Changing a minibinder against a fibronectin type-III domain

The target is a fibronectin type-III domain-containing protein from Caldanaerobacter subterraneus subsp. tengcongensis.

Target sequence: MTVPDEPVGFWVESIPGNDHTLLLTWSETKGAKYYEIYLVSDSTYKFIASTDKLEYYVTNLSPNTKYTFALIAVNELGPSNFVTASSTTDRGGHHHHHH

Starting binder sequence: MREREVDVDVLLGLAYRFQEIVKKAANGDDDIDDDAEELLTRIVALVSRISGEFAAEMEAFKNSGVYTLEKLERRQKAFMRFIFLYRLRLRRRR

Predicted starting complex, target first:
């Protein structure tokens, strides 16, 4: 009986037409009870959410901005190692203000 | 006087930096000792406000000066588990 292995298949995708949201997806990790998502930066490490699903929409982000997230799987014995992934929010979110 | 609970987000940030050092060691980078010592000093300072026992363990590792990949991996995993147990303690006291 051990903590979960680190998640695999962790991807962050921009959403066309939505400059304030990124979609996070990953593969099921055997032995995980749930997952935790963090926003990673040089000076801060901010918890975003827990979920038992394999996807999560992170909202309220700035447009055209690169974000890095960390994901862990968690069970009764504790957490896995972090895995990380990054993406950049869409520029299309300046939505037709037509310069 | 303000007794401050150590911020879990700060601890997790240090754990992330620790994982980066482990990755460097795994890639054969033998120029990690100063970074590891600096990081361990900061970790010991914060953890000592939570658990003298765990702080002593981490300080002994820092003072050994021997930062092999195996030892770094073991200490990184121990630190992650410590952080999660501390967070659980804070939640359950509420």
């Amino acid at each position: 009986m051990t903590v979960p292995d680190e998640p695999v298949g962790f991807w962050v995708e921009s959403i066309p037409g939505n400059d304030h949201t990124l979609l996070l997806t990953w593969s099921e990790t055997k032995g995980a009870k749930y997952y935790e998502i963090y926003l990673v930066s040089d000076s801060t490490y901010k918890f975003i959410a827990s979920t038992d699903k394999l996807e999560y929409y992170v909202t309220n982000l700035s447009p055209n901005t690169k974000y890095t997230f960390a994901l862990i799987a968690v069970n009764e014995l504790g957490p896995s190692n972090f895995v990380t992934a990054s993406s950049t929010t869409d520029r299309g979110g300046h939505h037709h203000h037509h310069h | 006087m303000r007794e401050r609970e150590v911020d879990v987000d700060v601890l997790l940030g240090l754990a992330y930096r620790f994982q980066e050092i482990v990755k460097k060691a795994a890639n054969g980078d033998d120029d990690i000792d100063d970074d590891a010592e600096e990081l361990l000093t900061r970790i010991v300072a914060l953890v000592s406000r939570i658990s003298g026992e765990f702080a002593a363990e981490m300080e002994a590792f820092k003072n050994s000066g021997v930062y092999t990949l195996e030892k770094l991996e073991r200490r990184q995993k121990a630190f992650m588990r410590f952080i999660f147990l501390y967070r659980l303690r804070l939640r359950r006291r509420r």

Every structure and every shift in binding described here is computed rather than measured.

Would the binder carrying L12A/Y16F/A56G/F84W bind better or worse than the starting design? Far better, by prediction, and it becomes the reference, the best design so far, on which the next trial builds. The start has no reliable placement on the target. Now binder Ala12 and Phe16, in helix 1, rest against target Tyr45, and Phe16 also reaches target Phe82 and Thr84. In helix 4, binder Trp84 covers target Val74, Gly78 and Pro79 and hydrogen-bonds to Tyr34, which a phenylalanine ring cannot do. Binder Gly56, in helix 3, makes no lasting contact. No single change can claim the gain.

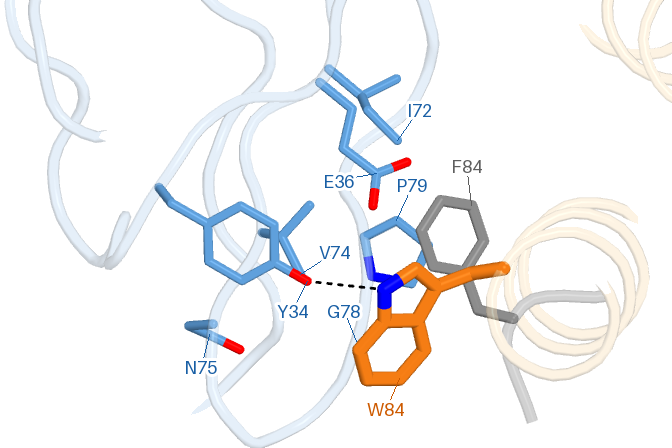
F84W near target Tyr34, Val74 and Pro79, with the old side chain gray, the new one orange and target residues blue. In every panel, a dashed line is a polar contact in that particular model; the discussion ignores those that don't recur across predictions.

In which direction does G13I/F16Y/R87P/R91E shift predicted affinity? Sharply downward, and the binder has no dependable placement. In the reference, binder Arg91 forms a salt bridge with target Glu36, which a glutamate would probably repel. Proline may also distort helix 4 where binder Arg87 meets target Tyr38 and the Tyr45 backbone.

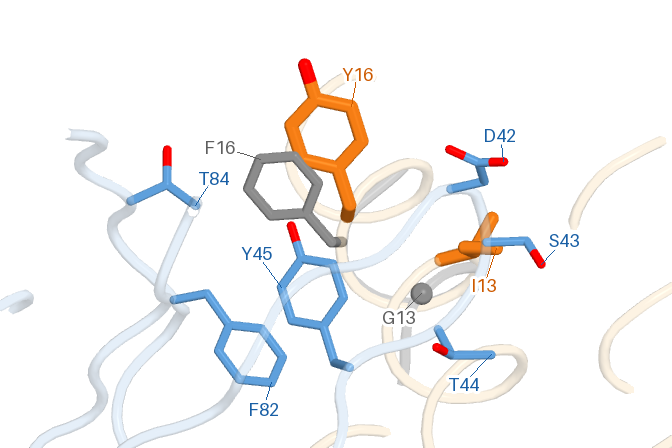
F16Y and G13I laid onto the reference pose, near target Ser43, Tyr45 and Phe82.

Is it true, as a colleague thinks, that F16R/R87Y is predicted to bind more poorly than the reference? Yes, far more poorly, with no clear docking position. Arginine at binder position 16 would put a charge between the rings of target Tyr45 and Phe82, plausibly a poor trade for phenylalanine, although losing binder Arg87 may matter as much.

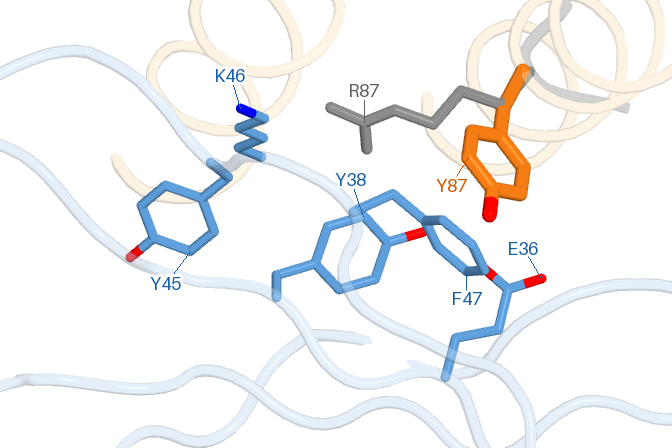
R87Y laid onto the reference pose, near target Glu36, Tyr38 and Phe47.

Does Q19F/R91P weaken or strengthen the association? It is predicted to weaken it. Binder Gln19 lies against target Asn81 and hydrogen-bonds to the Phe82 backbone, while binder Arg91 engages target Glu36 and Phe47. Neither replacement holds a contact. Binder Trp84 also loses its bond to target Tyr34, and a new contact between binder Gln76 and target Phe82 apparently cannot compensate.

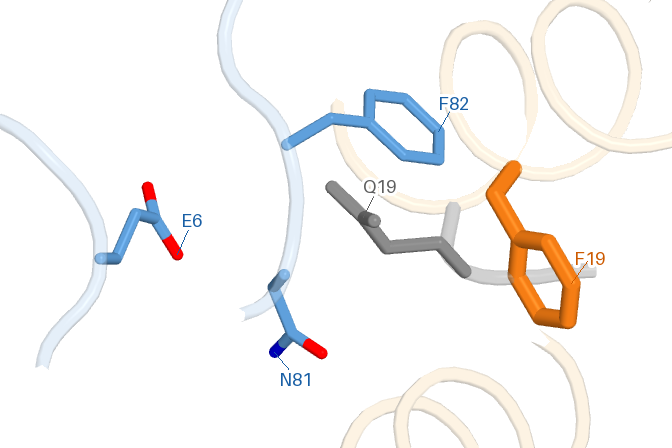
Q19F beside target Glu6, Asn81 and Phe82.

Is Q19L/Q76Y good or bad news for binding? Bad news: predicted binding suffers. Binder Leu19 still touches target Asn81, but its side chain cannot hydrogen-bond to the target backbone, and binder Tyr76 only grazes the surface. Binder Asp9, Arg87 and Arg91 also shed contacts, suggesting that the fit shifts more widely.

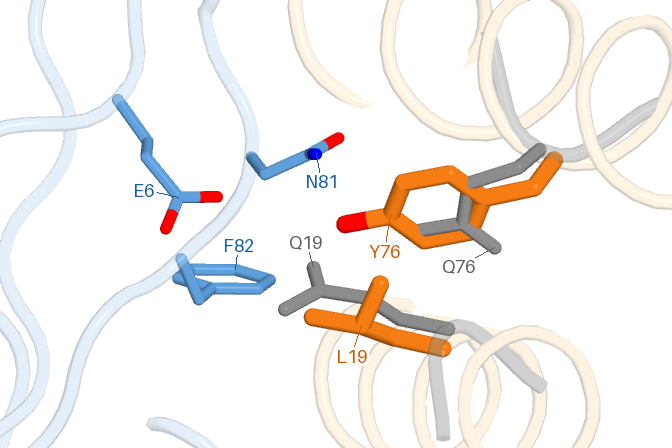
Q19L and Q76Y beside target Asn81 and Phe82.

Would D9E/R81F bind better or worse than the reference? Worse, by prediction, and its placement becomes uncertain. In the reference, binder Asp9 lies along the target strand from Thr44 to Lys46, bonding backbone to backbone with Tyr45, and binder Arg81 hydrogen-bonds to the backbone of target Leu77. A phenylalanine side chain cannot supply that bond, and the longer glutamate may fit the strand less well.

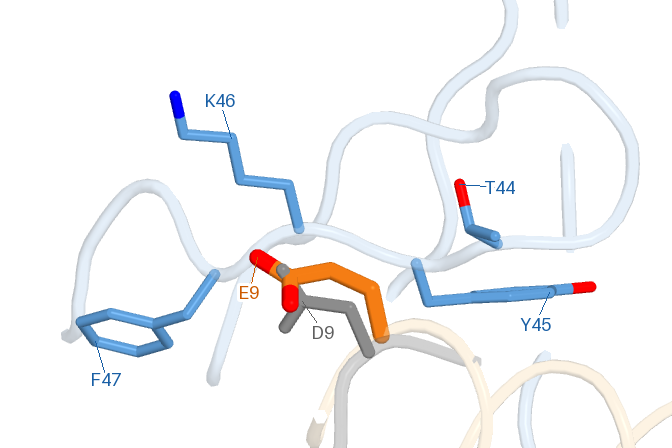
D9E beside target Thr44, Tyr45 and Lys46.

Which way does S51D/K71E move affinity? Upward, according to the prediction, and this variant becomes the reference. Neither binder position, 51 in a loop or 71 in helix 4, holds a target contact before or after. Elsewhere, binder Gln19 gains packing with target Phe82, binder Gln76 a hydrogen bond to target Asn81, and binder Met80 packing with target Pro79. The added negative charge may act indirectly, but the contacts do not show how.

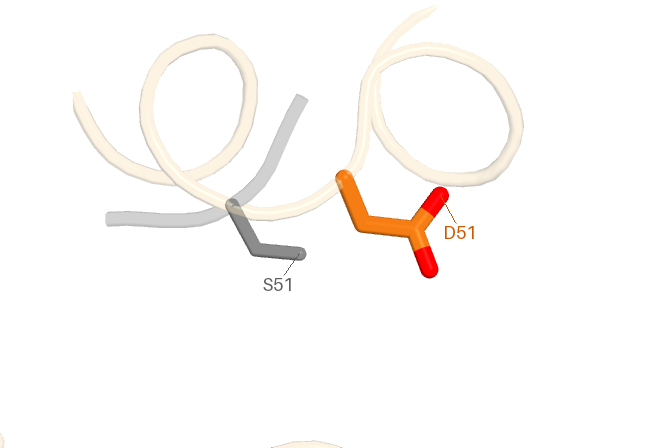
S51D, with no target residue near enough to draw.

A colleague expects G13A/M80E to bind more poorly than the reference; does the prediction agree? Yes, by a wide margin, and no reliable pose emerges. Binder Met80 sits against target Pro79 and Phe82, a nonpolar patch where burying a glutamate is probably costly. Alanine at binder position 13 might also crowd target Ser43 and Tyr45, which the glycine just brushes.

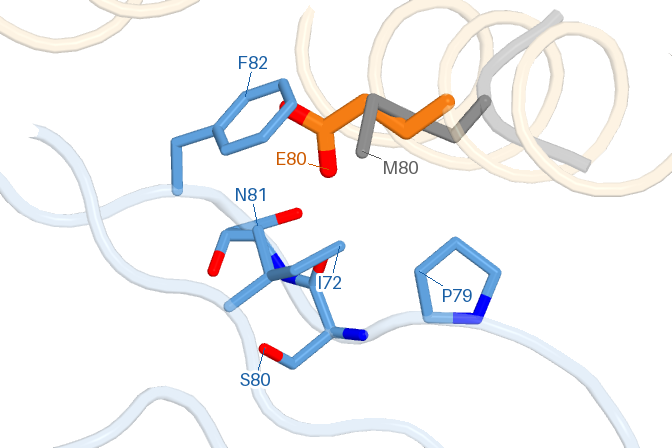
M80E beside target Ile72, Pro79 and Phe82.

Does D9E/R17L loosen or tighten the association? It loosens it greatly in the prediction. Binder Glu9 keeps the aspartate's contacts, and position 17 stays off the target, so the local contacts do not explain the drop. Farther away, binder Phe16, Arg87 and Arg91 lose their packing on target Phe82, Tyr38 and Phe47 respectively, which may outweigh a new salt bridge from Arg87 to target Glu36.

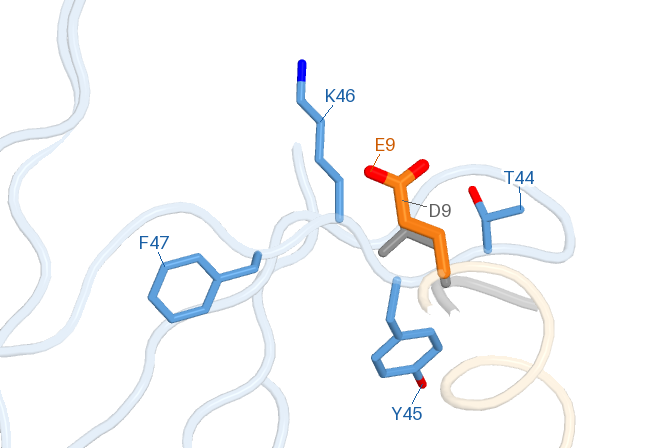
D9E with the target strand from Thr44 to Phe47.

Is W84V/R91F good or bad news for the binder? Bad news, as modelled binding falls. Binder Trp84 hydrogen-bonds to target Tyr34 and Glu36 and spans Val74, Gly78 and Pro79, whereas the small valine reaches only Pro79. Binder Phe91 keeps neither of the arginine's contacts. Both losses may contribute.

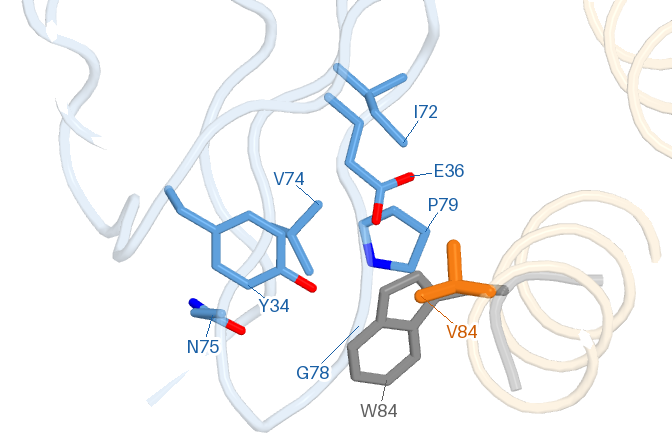
W84V near target Tyr34, Glu36, Val74 and Pro79.

Would A15T/R91F bind better or worse than the reference? The prediction is worse. Here binder Phe91 does lie against target Phe47, though it cannot form the salt bridge to target Glu36. Binder Thr15 loses the alanine's glancing touch on target Phe82, and its branched side chain may suit the helix less well.

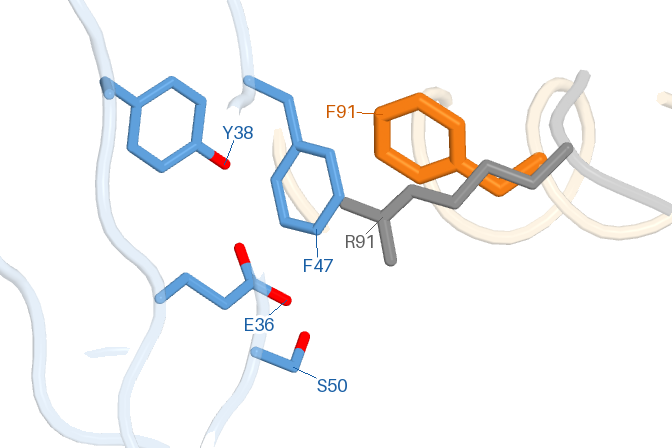
R91F near target Glu36, Tyr38 and Phe47.

In which direction does D9E/Q19W shift affinity? Steeply downward, as computed. Binder Glu9 retains only target Lys46, giving up the backbone bond to Tyr45, and binder Trp19 merely skims target Phe82 without the glutamine's hydrogen bond. Helix 1 thus seems to lose an anchor at each end of its contact stretch. Binder Glu73 also comes near the like charge of target Glu6.

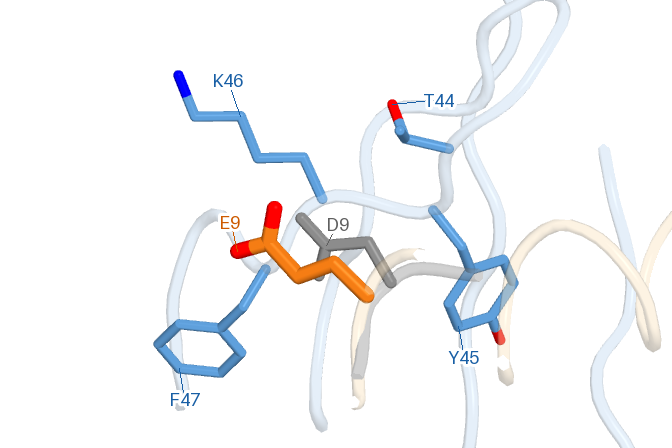
D9E near target Thr44, Tyr45 and Lys46.

Is a colleague justified in expecting poorer binding from D9Q/F16M/R81D/R91N? Yes, predicted binding is far poorer, and the binder cannot be placed with confidence. All four binder positions touch the target in the reference, so the cost of losing the Phe16 ring cannot be separated from that of replacing Asp9 or either arginine.

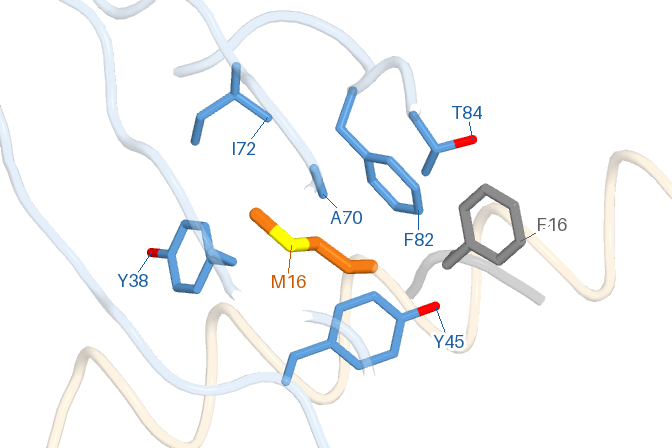
F16M among target Tyr45, Phe82 and Thr84.

Does Q76P/R91K weaken or strengthen the association? It is predicted to weaken it greatly, leaving no trustworthy pose. Proline removes the side chain with which binder Gln76 bonds to target Asn81, and probably disturbs helix 4. Lysine keeps the charge at binder position 91, which is evidently not enough to preserve the fit.

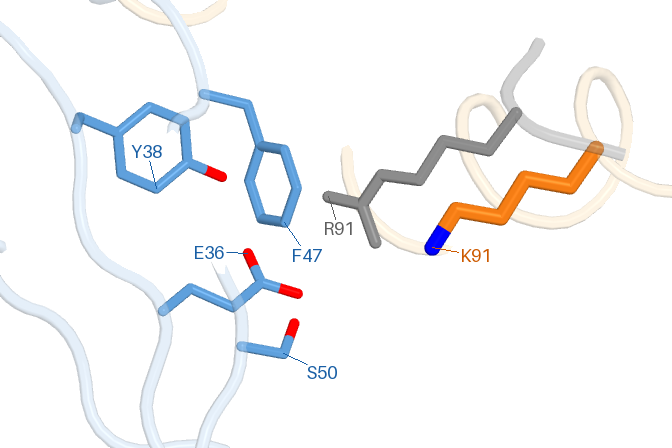
R91K near target Glu36 and Phe47.

Is D9E/A12L/R81L/W84F good or bad news? Very bad news for predicted binding. Binder Leu12 meets target Tyr38 and Phe82 instead of Tyr45, and binder Glu9 loses its backbone bond. Binder Leu81 and Phe84 give up the hydrogen bonds to target Leu77, Tyr34 and Glu36. Nonpolar contact seems a poor substitute for these polar links.

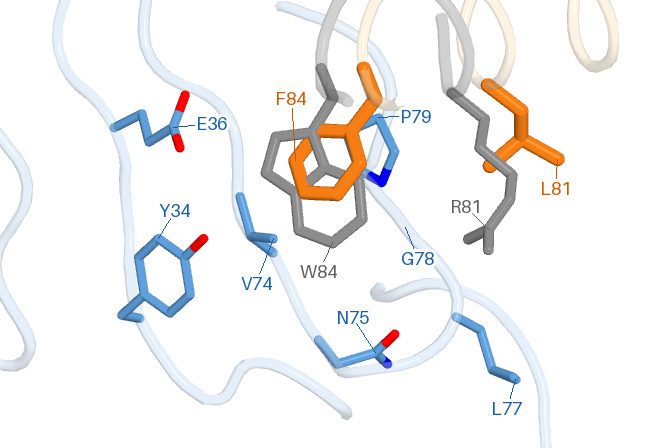
W84F and R81L near target Tyr34, Glu36, Leu77 and Pro79.

Which way does D9E/A12L/R81Q move affinity? Far downward in the prediction, even with binder Trp84 retained. Binder Glu9 and Gln81 lack their predecessors' bonds to the target backbone. Binder Leu12 again leaves target Tyr45 for Tyr38, while binder Arg87 loses that ring, suggesting that the larger side chain upsets the close fit alanine allows.

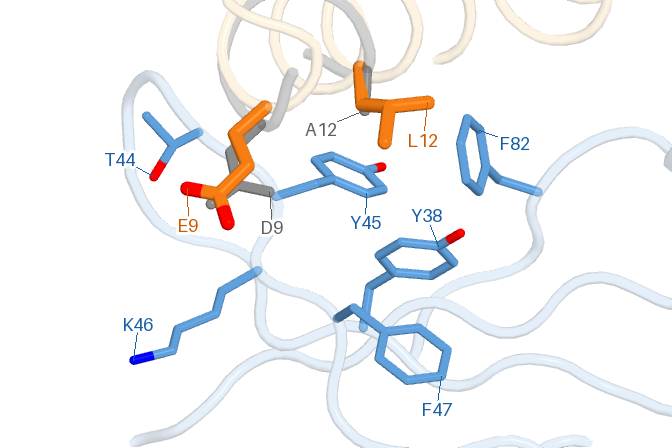
D9E and A12L near target Tyr38, Tyr45 and Phe82.

Would R49K/R91M bind better or worse than the reference? Better, by prediction, and both changes are carried forward. Binder position 49, in helix 2, stays off the target, and Met91 gives up the arginine's contacts with target Glu36 and Phe47 without forming steady new ones. The contacts do not explain the gain, but they show that this salt bridge is dispensable.

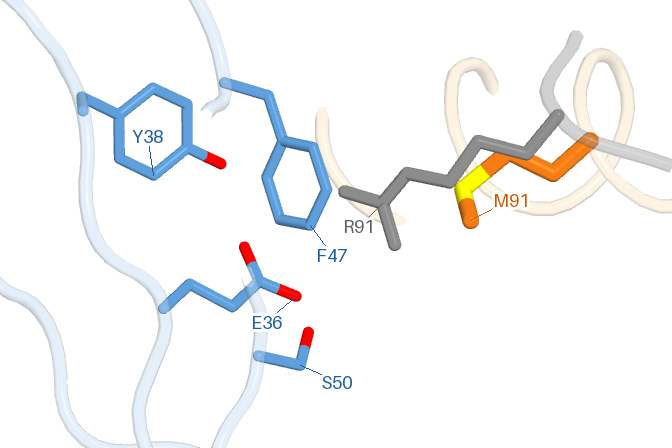
R91M near target Glu36, Tyr38 and Phe47.

Is it true, as a colleague suspects, that F18L/M80L/I83V binds more poorly than the reference? No, it is predicted to bind more strongly, and it becomes the reference. Binder Leu80 keeps the methionine's packing on target Pro79 and Phe82, though not on Ile72, while binder positions 18 and 83 hold no target contact. Binder Trp84 even loses its bond to target Tyr34. Better packing within the binder is possible, but the interface offers no clear explanation.

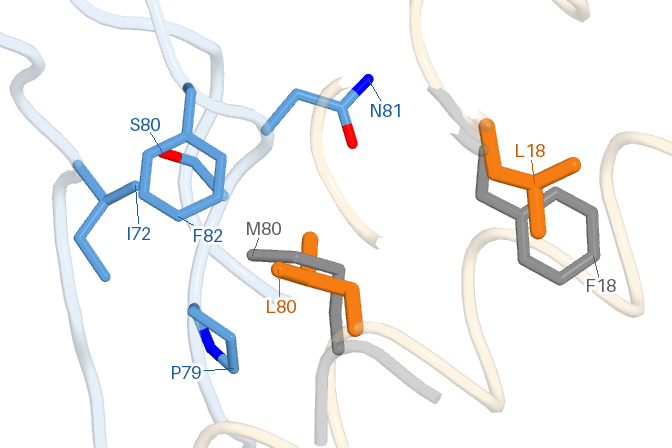
M80L and F18L, with target Ile72, Pro79 and Phe82.

The best design overall carries L12A/Y16F/F18L/R49K/S51D/A56G/K71E/M80L/I83V/F84W/R91M. It has a confidently modelled interface and is predicted to bind far better than the start.

Final binder sequence: MREREVDVDVLAGLAFRLQEIVKKAANGDDDIDDDAEELLTRIVALVSKIDGEFAGEMEAFKNSGVYTLEELERRQKAFLRFVWLYRLRLMRRR

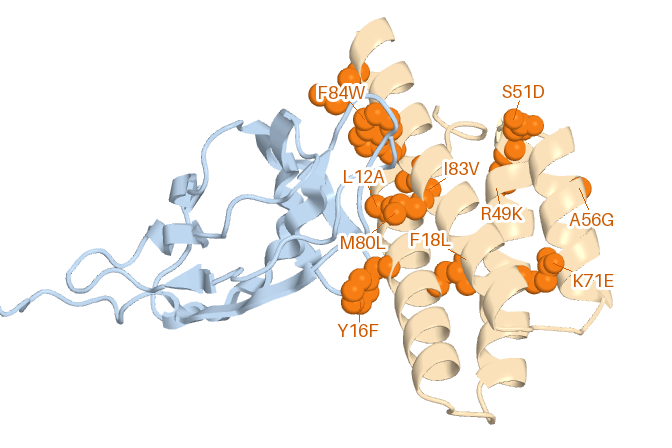
The whole final complex, with the target pale blue, the binder pale orange and side chains that differ from the start as orange spheres.

The predictions favor a binder that lays two helices across the target's exposed aromatic residues and its loop from Leu77 to Phe82. Because the changes come in groups, each preference is an inference. On binder helix 1, they favor a short Asp9 along the target strand, a small Ala12 against target Tyr45, an aromatic Phe16 between target Tyr45 and Phe82, and a polar Gln19 that bonds to the target backbone.

On binder helix 4, they favor Gln76 and Arg81 for hydrogen bonds to target Asn81 and Leu77, a nonpolar leucine or methionine at 80 over target Pro79 and Phe82, and Trp84 for broad packing plus a hydrogen bond to target Glu36. Binder Arg87 completes the final interface by engaging target Glu36, Tyr38 and Phe47. Binder position 91 need not be charged, and its methionine ends up against target Phe47.

The predictions disfavor variants with proline in helix 4, charge at binder positions 16 or 80, extra length at 9 or 12, or nonpolar replacements for the hydrogen-bonding side chains at 19, 81 and 84. They can also reward changes away from the interface, provided the central contacts stay in place.